# Designing a minibinder for an NlpC/P60 family protein

How does a helical protein grip a surface made mostly of loops? This site, on an NlpC/P60 family protein from Micrococcaceae, mixes aromatic rings with serines, asparagines and backbone groups. A binder has to cover the nonpolar surfaces while offering hydrogen bonds to the polar groups it takes away from water.

The target, possibly one domain of the full protein: MAPKPPKQTPKPKPKPAPESVTPQSSRSYNAAISWAHQIANDNSKGYIYGANGPSNYDCSSFTQTAYSKSGISLPRTSSAQYAAAPTKVPLSQLRRGDLVFSSSNGGRSFYHVAIYLGGGQVLHARNPSSGISVTPLSWVNNLHSSAGRY

The starting minibinder, 93 residues long: QDRERRFLRKMQRLLRRAAREAGSSAEQQQLLAQLQQDKQQMFRAFQRMMRGLTSRAEQEELLENALQQMQWEYEDFQQRVRRAQRRERRRQQ

Modelled complex:
């Protein structure tokens, strides 16, 4: 089984910063992340490119739907989600609730997005065979050097 | 129209390769069938999303990302097929 994108690299970014300990930041993403875990743990939910729920999602519709549960409106595509993020943060300063992105063209566009959970882990809708799951951040191929913070 | 042709060319090329790579076992034929079904669904979704875009830059971006996703899923298929083939060879020895 190949649960990761075809090219797998060791964690190429600097160590993630310790998660923010401010309760307000963590609390504002709690509904989104709780929903995302519920979906990842539901065997009837899965990944379909271009899907928008309620049973199947792609990477960016999954983040879009998750963040709507916390009152945060994301645009539909990974690239739009990156562009619209009010704050871009280096990977060394990742906090729970940041969105991380994959790019094959140096950040001109993004083909994947995942929710950073803290502790070097992400939650994402990945591909049809792997579905929706938690993985190490180091499994995200072509990880862009900046994350998006809403 | 042109971006749909570029998508279809890559999809068809990868599916032809996949058909040649999958052996006759039930597991490998199931992997192939799933890939074929997933790519047909992907093309329909690609067409719908392309029709919703008005900017040429966004349209090119969608295509580039779709081609990368398609390549990634084909490589995952290859790894799964190769694993199945190794198990079957060991069983025959």
């Amino acid at each position: 089984m190949a649960p990761k994108p075809p090219k797998q690299t060791p964690k190429p970014k600097p160590k993630p910063a310790p998660e923010s300990v401010t309760p307000q930041s963590s609390r504002s993403y709690n509904a989104a992340i709780s929903w995302a875990h519920q979906i990842a743990n539901d065997n009837s939910k899965g990944y379909i490119y271009g899907a928008n729920g309620p049973s199947n999602y792609d990477c960016s519709s999954f983040t879009q739907t998750a963040y709507s549960k916390s009152g945060i409106s994301l645009p539909r595509t990974s690239s739009a989600q990156y562009a619209a993020a009010p704050t871009k943060v280096p990977l060394s300063q990742l906090r729970r609730g940041d969105l991380v992105f994959s790019s094959s063209n140096g950040g001109r566009s993004f083909y994947h997005v995942a929710i950073y959970l803290g502790g070097g882990q992400v939650l994402h809708a990945r591909n049809p065979s792997s579905g929706i799951s938690v993985t190490p951040l180091s499994w995200v191929n072509n990880l862009h050097s900046s994350a998006g913070r809403y | 129209q042109d971006r749909e042709r570029r998508f279809l060319r890559k999809m068809q090329r990868l599916l032809r390769r996949a058909a040649r790579e999958a052996g006759s076992s039930a597991e490998q034929q199931q992997l192939l069938a799933q890939l074929q079904q997933d790519k047909q669904q992907m093309f329909r979704a690609f067409q719908r999303m392309m029709r919703g875009l008005t900017s040429r830059a966004e349209q090119e971006e969608l295509l580039e990302n779709a081609l990368q996703q398609m390549q990634w899923e084909y490589e995952d298929f290859q790894q799964r097929v190769r694993r199945a083939q190794r198990r079957e060879r060991r069983r025959q020895q």

All structures and effects here are computed, with outcomes judged from predicted interfaces rather than measured. Each design makes one swap in the best design so far.

1. What does a positive charge do at binder position 42? Met42 to Arg replaces a helix 2 side chain that rests against the target's Tyr49. Result: the design comes out behind in the prediction. No reliable pose emerges, so new contacts are unknown, but a charged tip may suit this spot less well than nonpolar methionine.

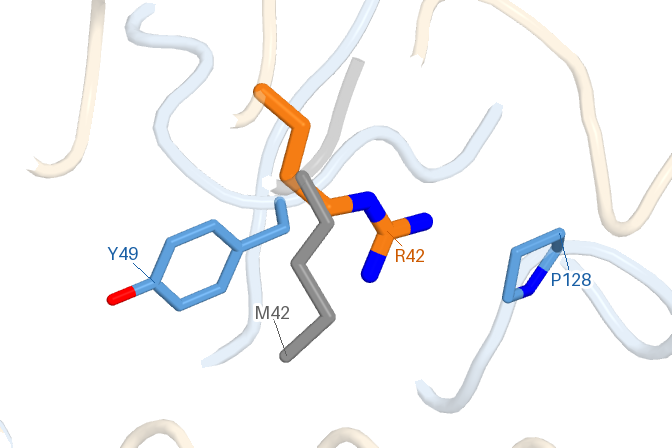
Met42 to Arg near target Tyr49 and Pro128, with the old side chain gray, the new one orange and target residues blue. Only one of the repeated predictions is pictured each time, with dashes for its possible hydrogen bonds; only those that persist from model to model count as bonds in the text.

2. Can an amide stand in for an acid? Asp76 to Asn alters a helix 3 residue that hydrogen bonds to the target's Ser129. Result: a large predicted loss. The binder's placement becomes uncertain. Since the two side chains are similar in shape, the negative charge probably matters, perhaps by making a better hydrogen bond acceptor.

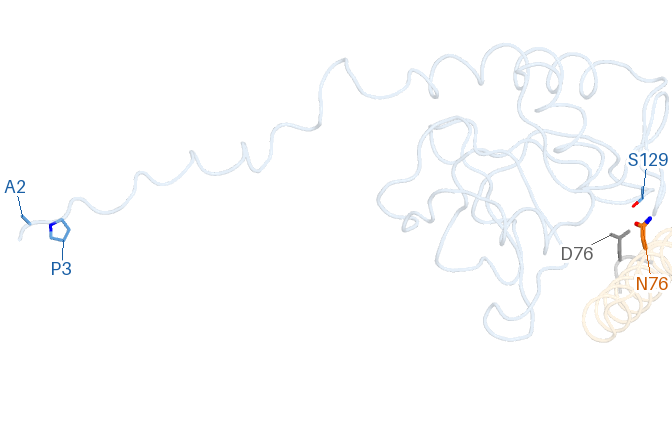
Asp76 to Asn, with target Ala2, Pro3 and Ser129.

3. How does an acid fare at binder position 49? Met49 to Glu changes a helix 2 residue lying against the target's Tyr49 and Gly50. Result: the calculation strongly disfavors it. There is no dependable pose to inspect, though burying a carboxylate against this loop would plausibly be costly.

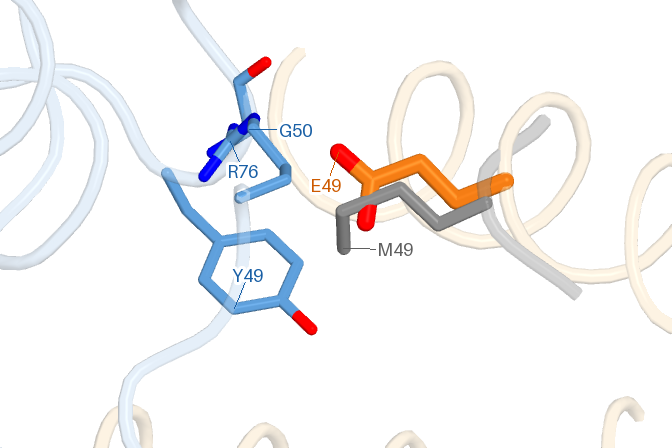
Met49 to Glu, with target Tyr49, Gly50 and Arg76.

4. Would the target's Tyr49 suit an aromatic neighbor? Met42 to Phe puts a ring where the binder's methionine touches that tyrosine. Result: this design falls far behind in the prediction. The complex is not confidently modelled. A rigid ring may be unable to follow the contours that a slender, flexible chain can.

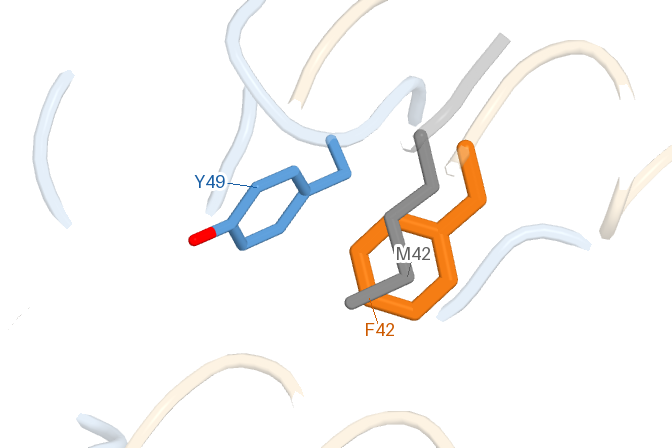
Met42 to Phe beside target Tyr49.

5. What about a residue at the fringe of the interface? Phe46 to Asp replaces a helix 2 ring that only grazes the target's Tyr49. Result: the predicted loss is large, and no trustworthy pose remains. So faint a contact does not explain it; the ring might instead support the binder's own fold.

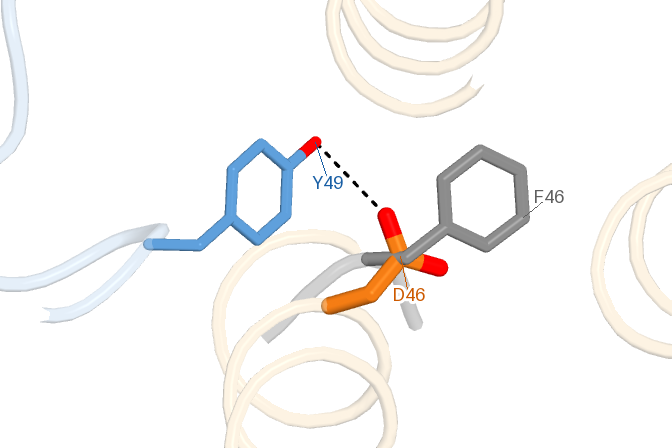
Phe46 to Asp beside target Tyr49.

6. Can helix 3 take a charge near the same tyrosine? Leu62 to Arg changes another binder residue that just brushes the target's Tyr49. Result: heavily disfavored by the calculation. The binder finds no convincing position, and again direct contacts say little. Leucine may help keep the helices packed together.

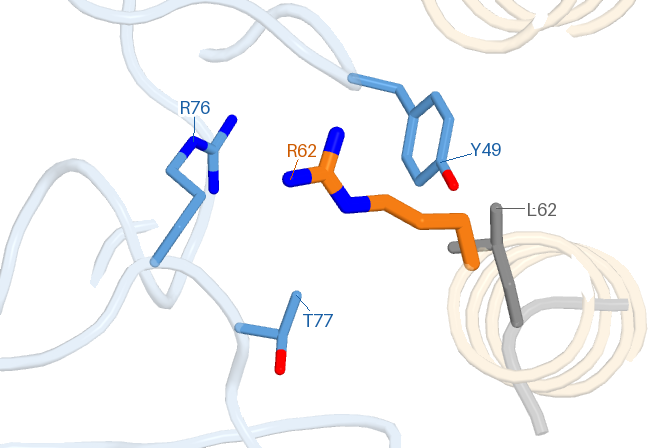
Leu62 to Arg, with target Tyr49, Arg76 and Thr77.

7. What does more nonpolar bulk do at binder position 45? Ala45 to Ile enlarges a helix 2 side chain that sits against the target's Tyr49. Result: the design comes out far behind in the prediction. Its pose is uncertain, but a branched side chain probably needs more room than this loop leaves.

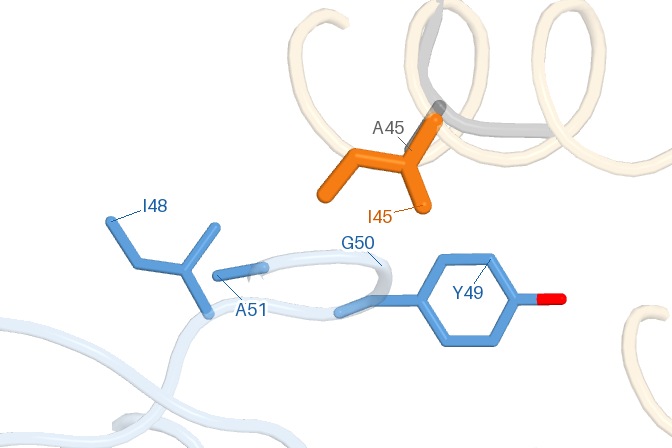
Ala45 to Ile, laid onto the earlier design's pose, with target Ile48, Tyr49, Gly50 and Ala51.

8. What follows from reversing a charge on helix 3? Glu73 to Lys replaces a binder residue touching the target's Asn127 and Pro128. Result: a large predicted loss, with no reliable placement. Neither partner is charged, so the contacts offer no simple explanation, although the nearby target Arg126 might repel lysine.

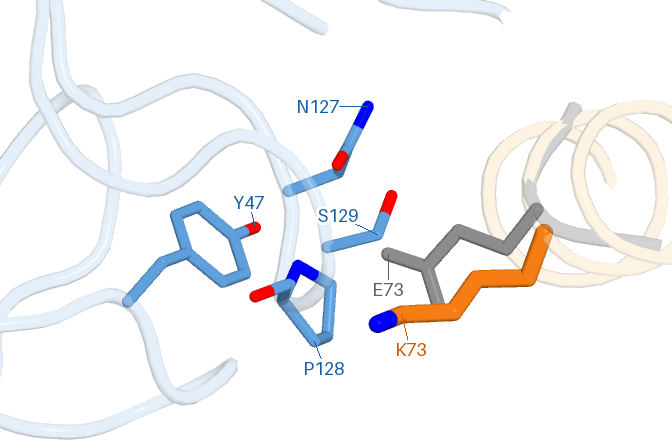
Glu73 to Lys, laid onto the earlier design's pose, with target Tyr47, Asn127, Pro128 and Ser129.

9. Does reach matter at binder position 38? Asp38 to Glu lengthens a helix 2 acid that leans on the target's Pro128. Result: the prediction is essentially unchanged, and the starting sequence remains the best design so far. Glutamate touches the same proline, suggesting that either length serves.

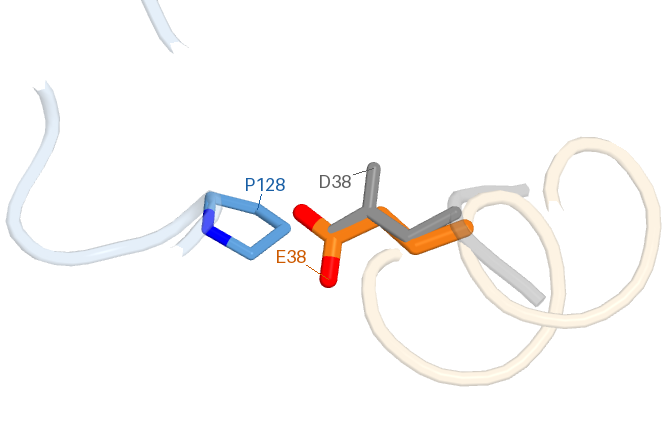
Asp38 to Glu beside target Pro128.

10. How does a hydroxyl fare at binder position 45? Ala45 to Ser adds one to the methyl group contacting the target's Tyr49. Result: a predicted gain, and the swap is carried forward. Ser45 keeps that packing and hydrogen bonds to the tyrosine's backbone, while binder Trp72 picks up a contact with target His112. Serine seems small enough to fit while giving the loop a polar partner.

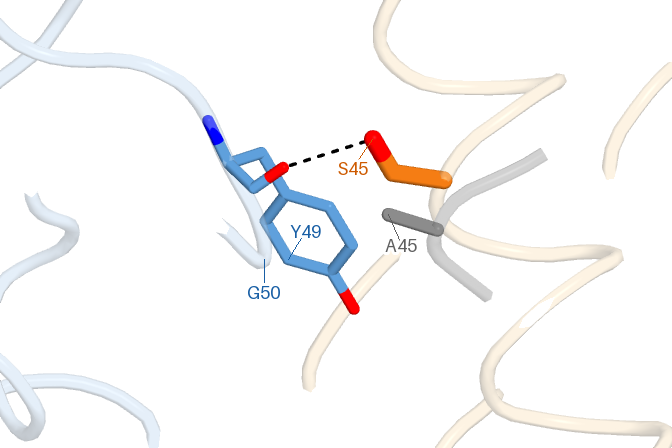
Ala45 to Ser, with target Tyr49 and Gly50.

11. With Ser45 in place, can another aliphatic residue cover the target's Tyr49? Met42 to Leu trades the binder's methionine on that ring for a branched chain. Result: the calculation strongly disfavors the swap. No clear pose is found. As both residues are nonpolar and similar in size, shape is the likely issue.

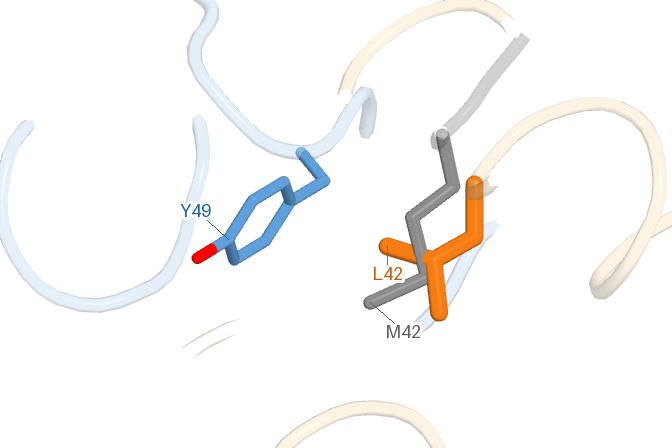
Met42 to Leu beside target Tyr49.

12. What happens when a large ring gives way to a small acid? Trp72 to Asp replaces the helix 3 residue lying against the target's His112 and Arg126. Result: the design comes out far ahead in the prediction and becomes the best design so far. Asp72 packs against and hydrogen bonds to both Tyr111 and Asn141 of the target, while binder Glu73 loses touch with target Pro128. This polar patch apparently suits a compact acceptor better than a bulky ring.

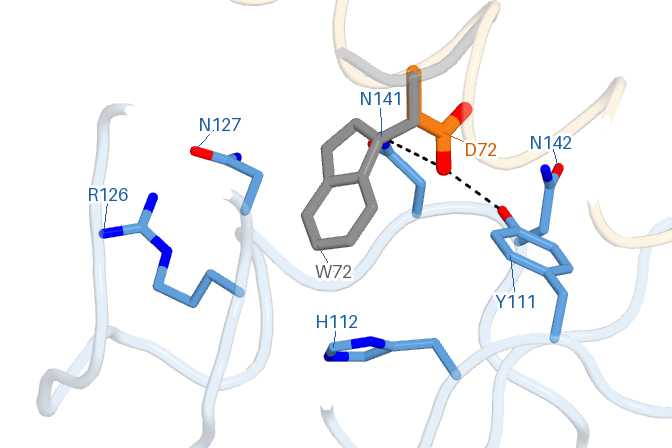
Trp72 to Asp, with target Tyr111, His112, Arg126 and Asn141 among the residues drawn.

13. Does leucine behave differently in a binder carrying both Ser45 and Asp72? Met42 to Leu again replaces the methionine touching the target's Tyr49. Result: once more, a large predicted loss. This time a pose is available, and leucine still meets Tyr49. Binder Asp38 and Asp76 gain hydrogen bonds to target Ser129 and Ser130 respectively, and binder Gln69 reaches Tyr49, but binder Asn65 loses its bond to target Ser109. These contacts do not readily explain the size of the loss; branching may subtly disturb the fit.

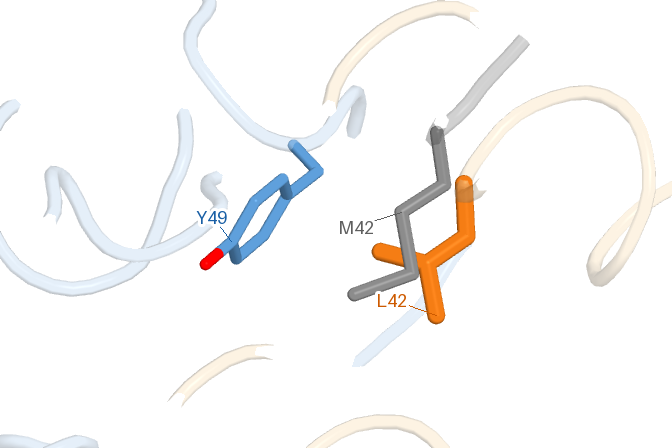
Met42 to Leu, again beside target Tyr49.

14. Does shortening an amide on helix 2 have an effect? Gln34 to Asn changes a binder residue with no consistent target contact. Result: about level in the prediction, so Gln34 stays. Asparagine makes no lasting contact either, which probably accounts for the tie.

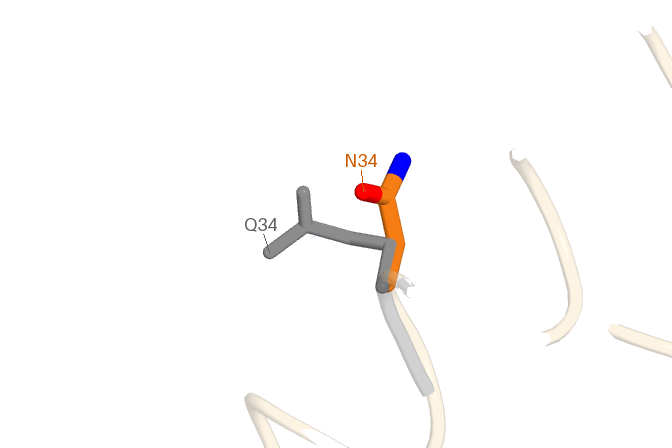
Gln34 to Asn, with no target residue close enough to draw.

15. Is charge important at binder position 61? Glu61 to Gln neutralizes a helix 3 residue that hydrogen bonds to the target's Ser79 and rests on its Ser109. Result: the calculation has no real preference, and Glu61 is kept. Glutamine retains the Ser109 contact without the hydrogen bond, suggesting that this bond contributes little.

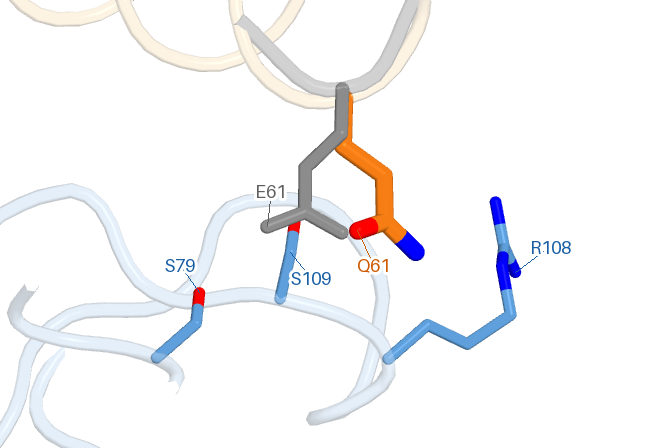
Glu61 to Gln, with target Ser79, Arg108 and Ser109.

16. Can aromatic surface take the place of a polar side chain? Asn65 to Trp replaces a helix 3 residue that hydrogen bonds to the target's Ser109 and Phe110 backbone and touches its Tyr111. Result: the design comes out behind in the prediction. Trp65 lies against target Tyr49 and Tyr111, and the binder shifts. New hydrogen bonds join binder Lys39 to target Tyr49, and binder Gln68 to the side chain and backbone of target Ser104. Meanwhile, binder Gln41, Met49 and Glu61 lose their packing against target Ile48, Tyr49 and Ser109 respectively. The new contacts apparently cannot make up for asparagine's bonds and the original seating.

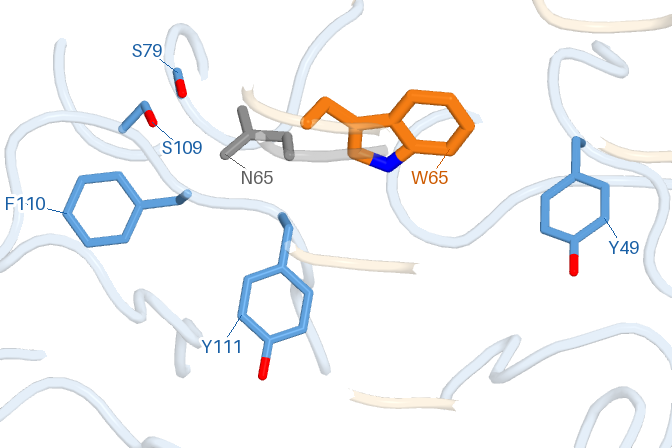
Asn65 to Trp, with target Tyr49, Ser79, Ser109, Phe110 and Tyr111.

17. How does a shorter acid do at binder position 61? Glu61 to Asp trims the side chain that bonds to the target's Ser79 and touches its Ser109. Result: no appreciable predicted change, so Glu61 stays. Aspartate keeps the Ser109 contact and exchanges the hydrogen bond for a salt bridge with target Arg108, seemingly an even trade.

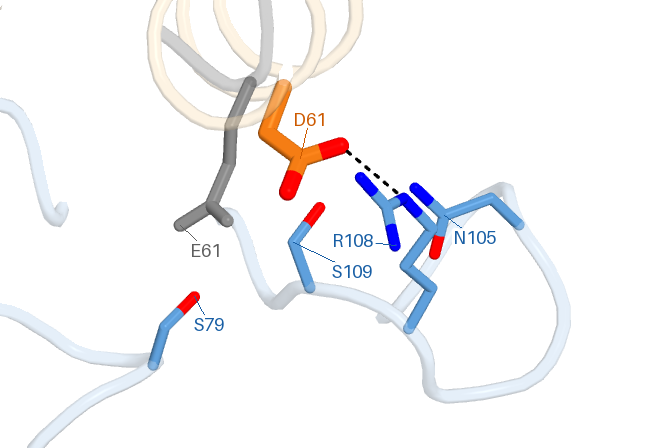
Glu61 to Asp, with target Ser79, Asn105, Arg108 and Ser109.

The best design overall carries Ala45 to Ser and Trp72 to Asp. It comes out far ahead of the start in the prediction, with a confidently modelled interface.

Its sequence: QDRERRFLRKMQRLLRRAAREAGSSAEQQQLLAQLQQDKQQMFRSFQRMMRGLTSRAEQEELLENALQQMQDEYEDFQQRVRRAQRRERRRQQ

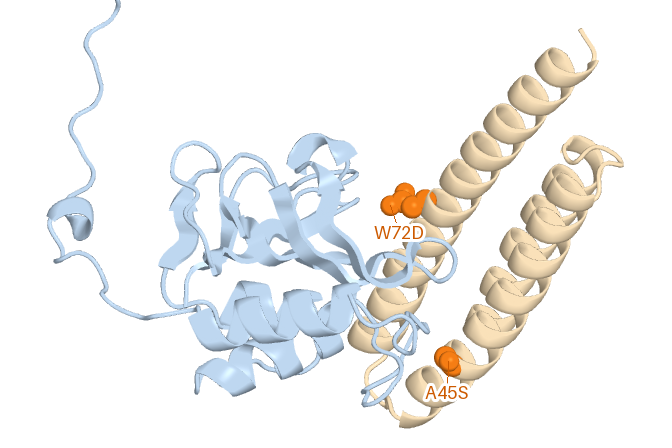
The final complex, target pale blue and binder pale orange, with the side chains from Ala45 to Ser and Trp72 to Asp as orange spheres.

What does this target want from a binder? On helix 2, the predictions favor a close fit around the target's Tyr49: flexible methionines at binder positions 42 and 49, and a small serine at 45 that bonds to the loop's backbone. They disfavor arginine, phenylalanine or leucine at 42, bulky isoleucine at 45 and an acid at 49. Binder Phe46 and Leu62 are also preferred over the charged replacements tried, despite scarcely meeting the target.

On helix 3, the predictions favor polar side chains matched to polar partners: binder Asn65 for target Ser109 and the Phe110 backbone, binder Asp72 for target Tyr111 and Asn141, and binder Asp76 for target Ser129. They argue against tryptophan at 65 or 72, lysine in place of Glu73, and a neutral amide at 76. Binder positions 34, 38 and 61 appear more forgiving, at least toward the conservative swaps tried.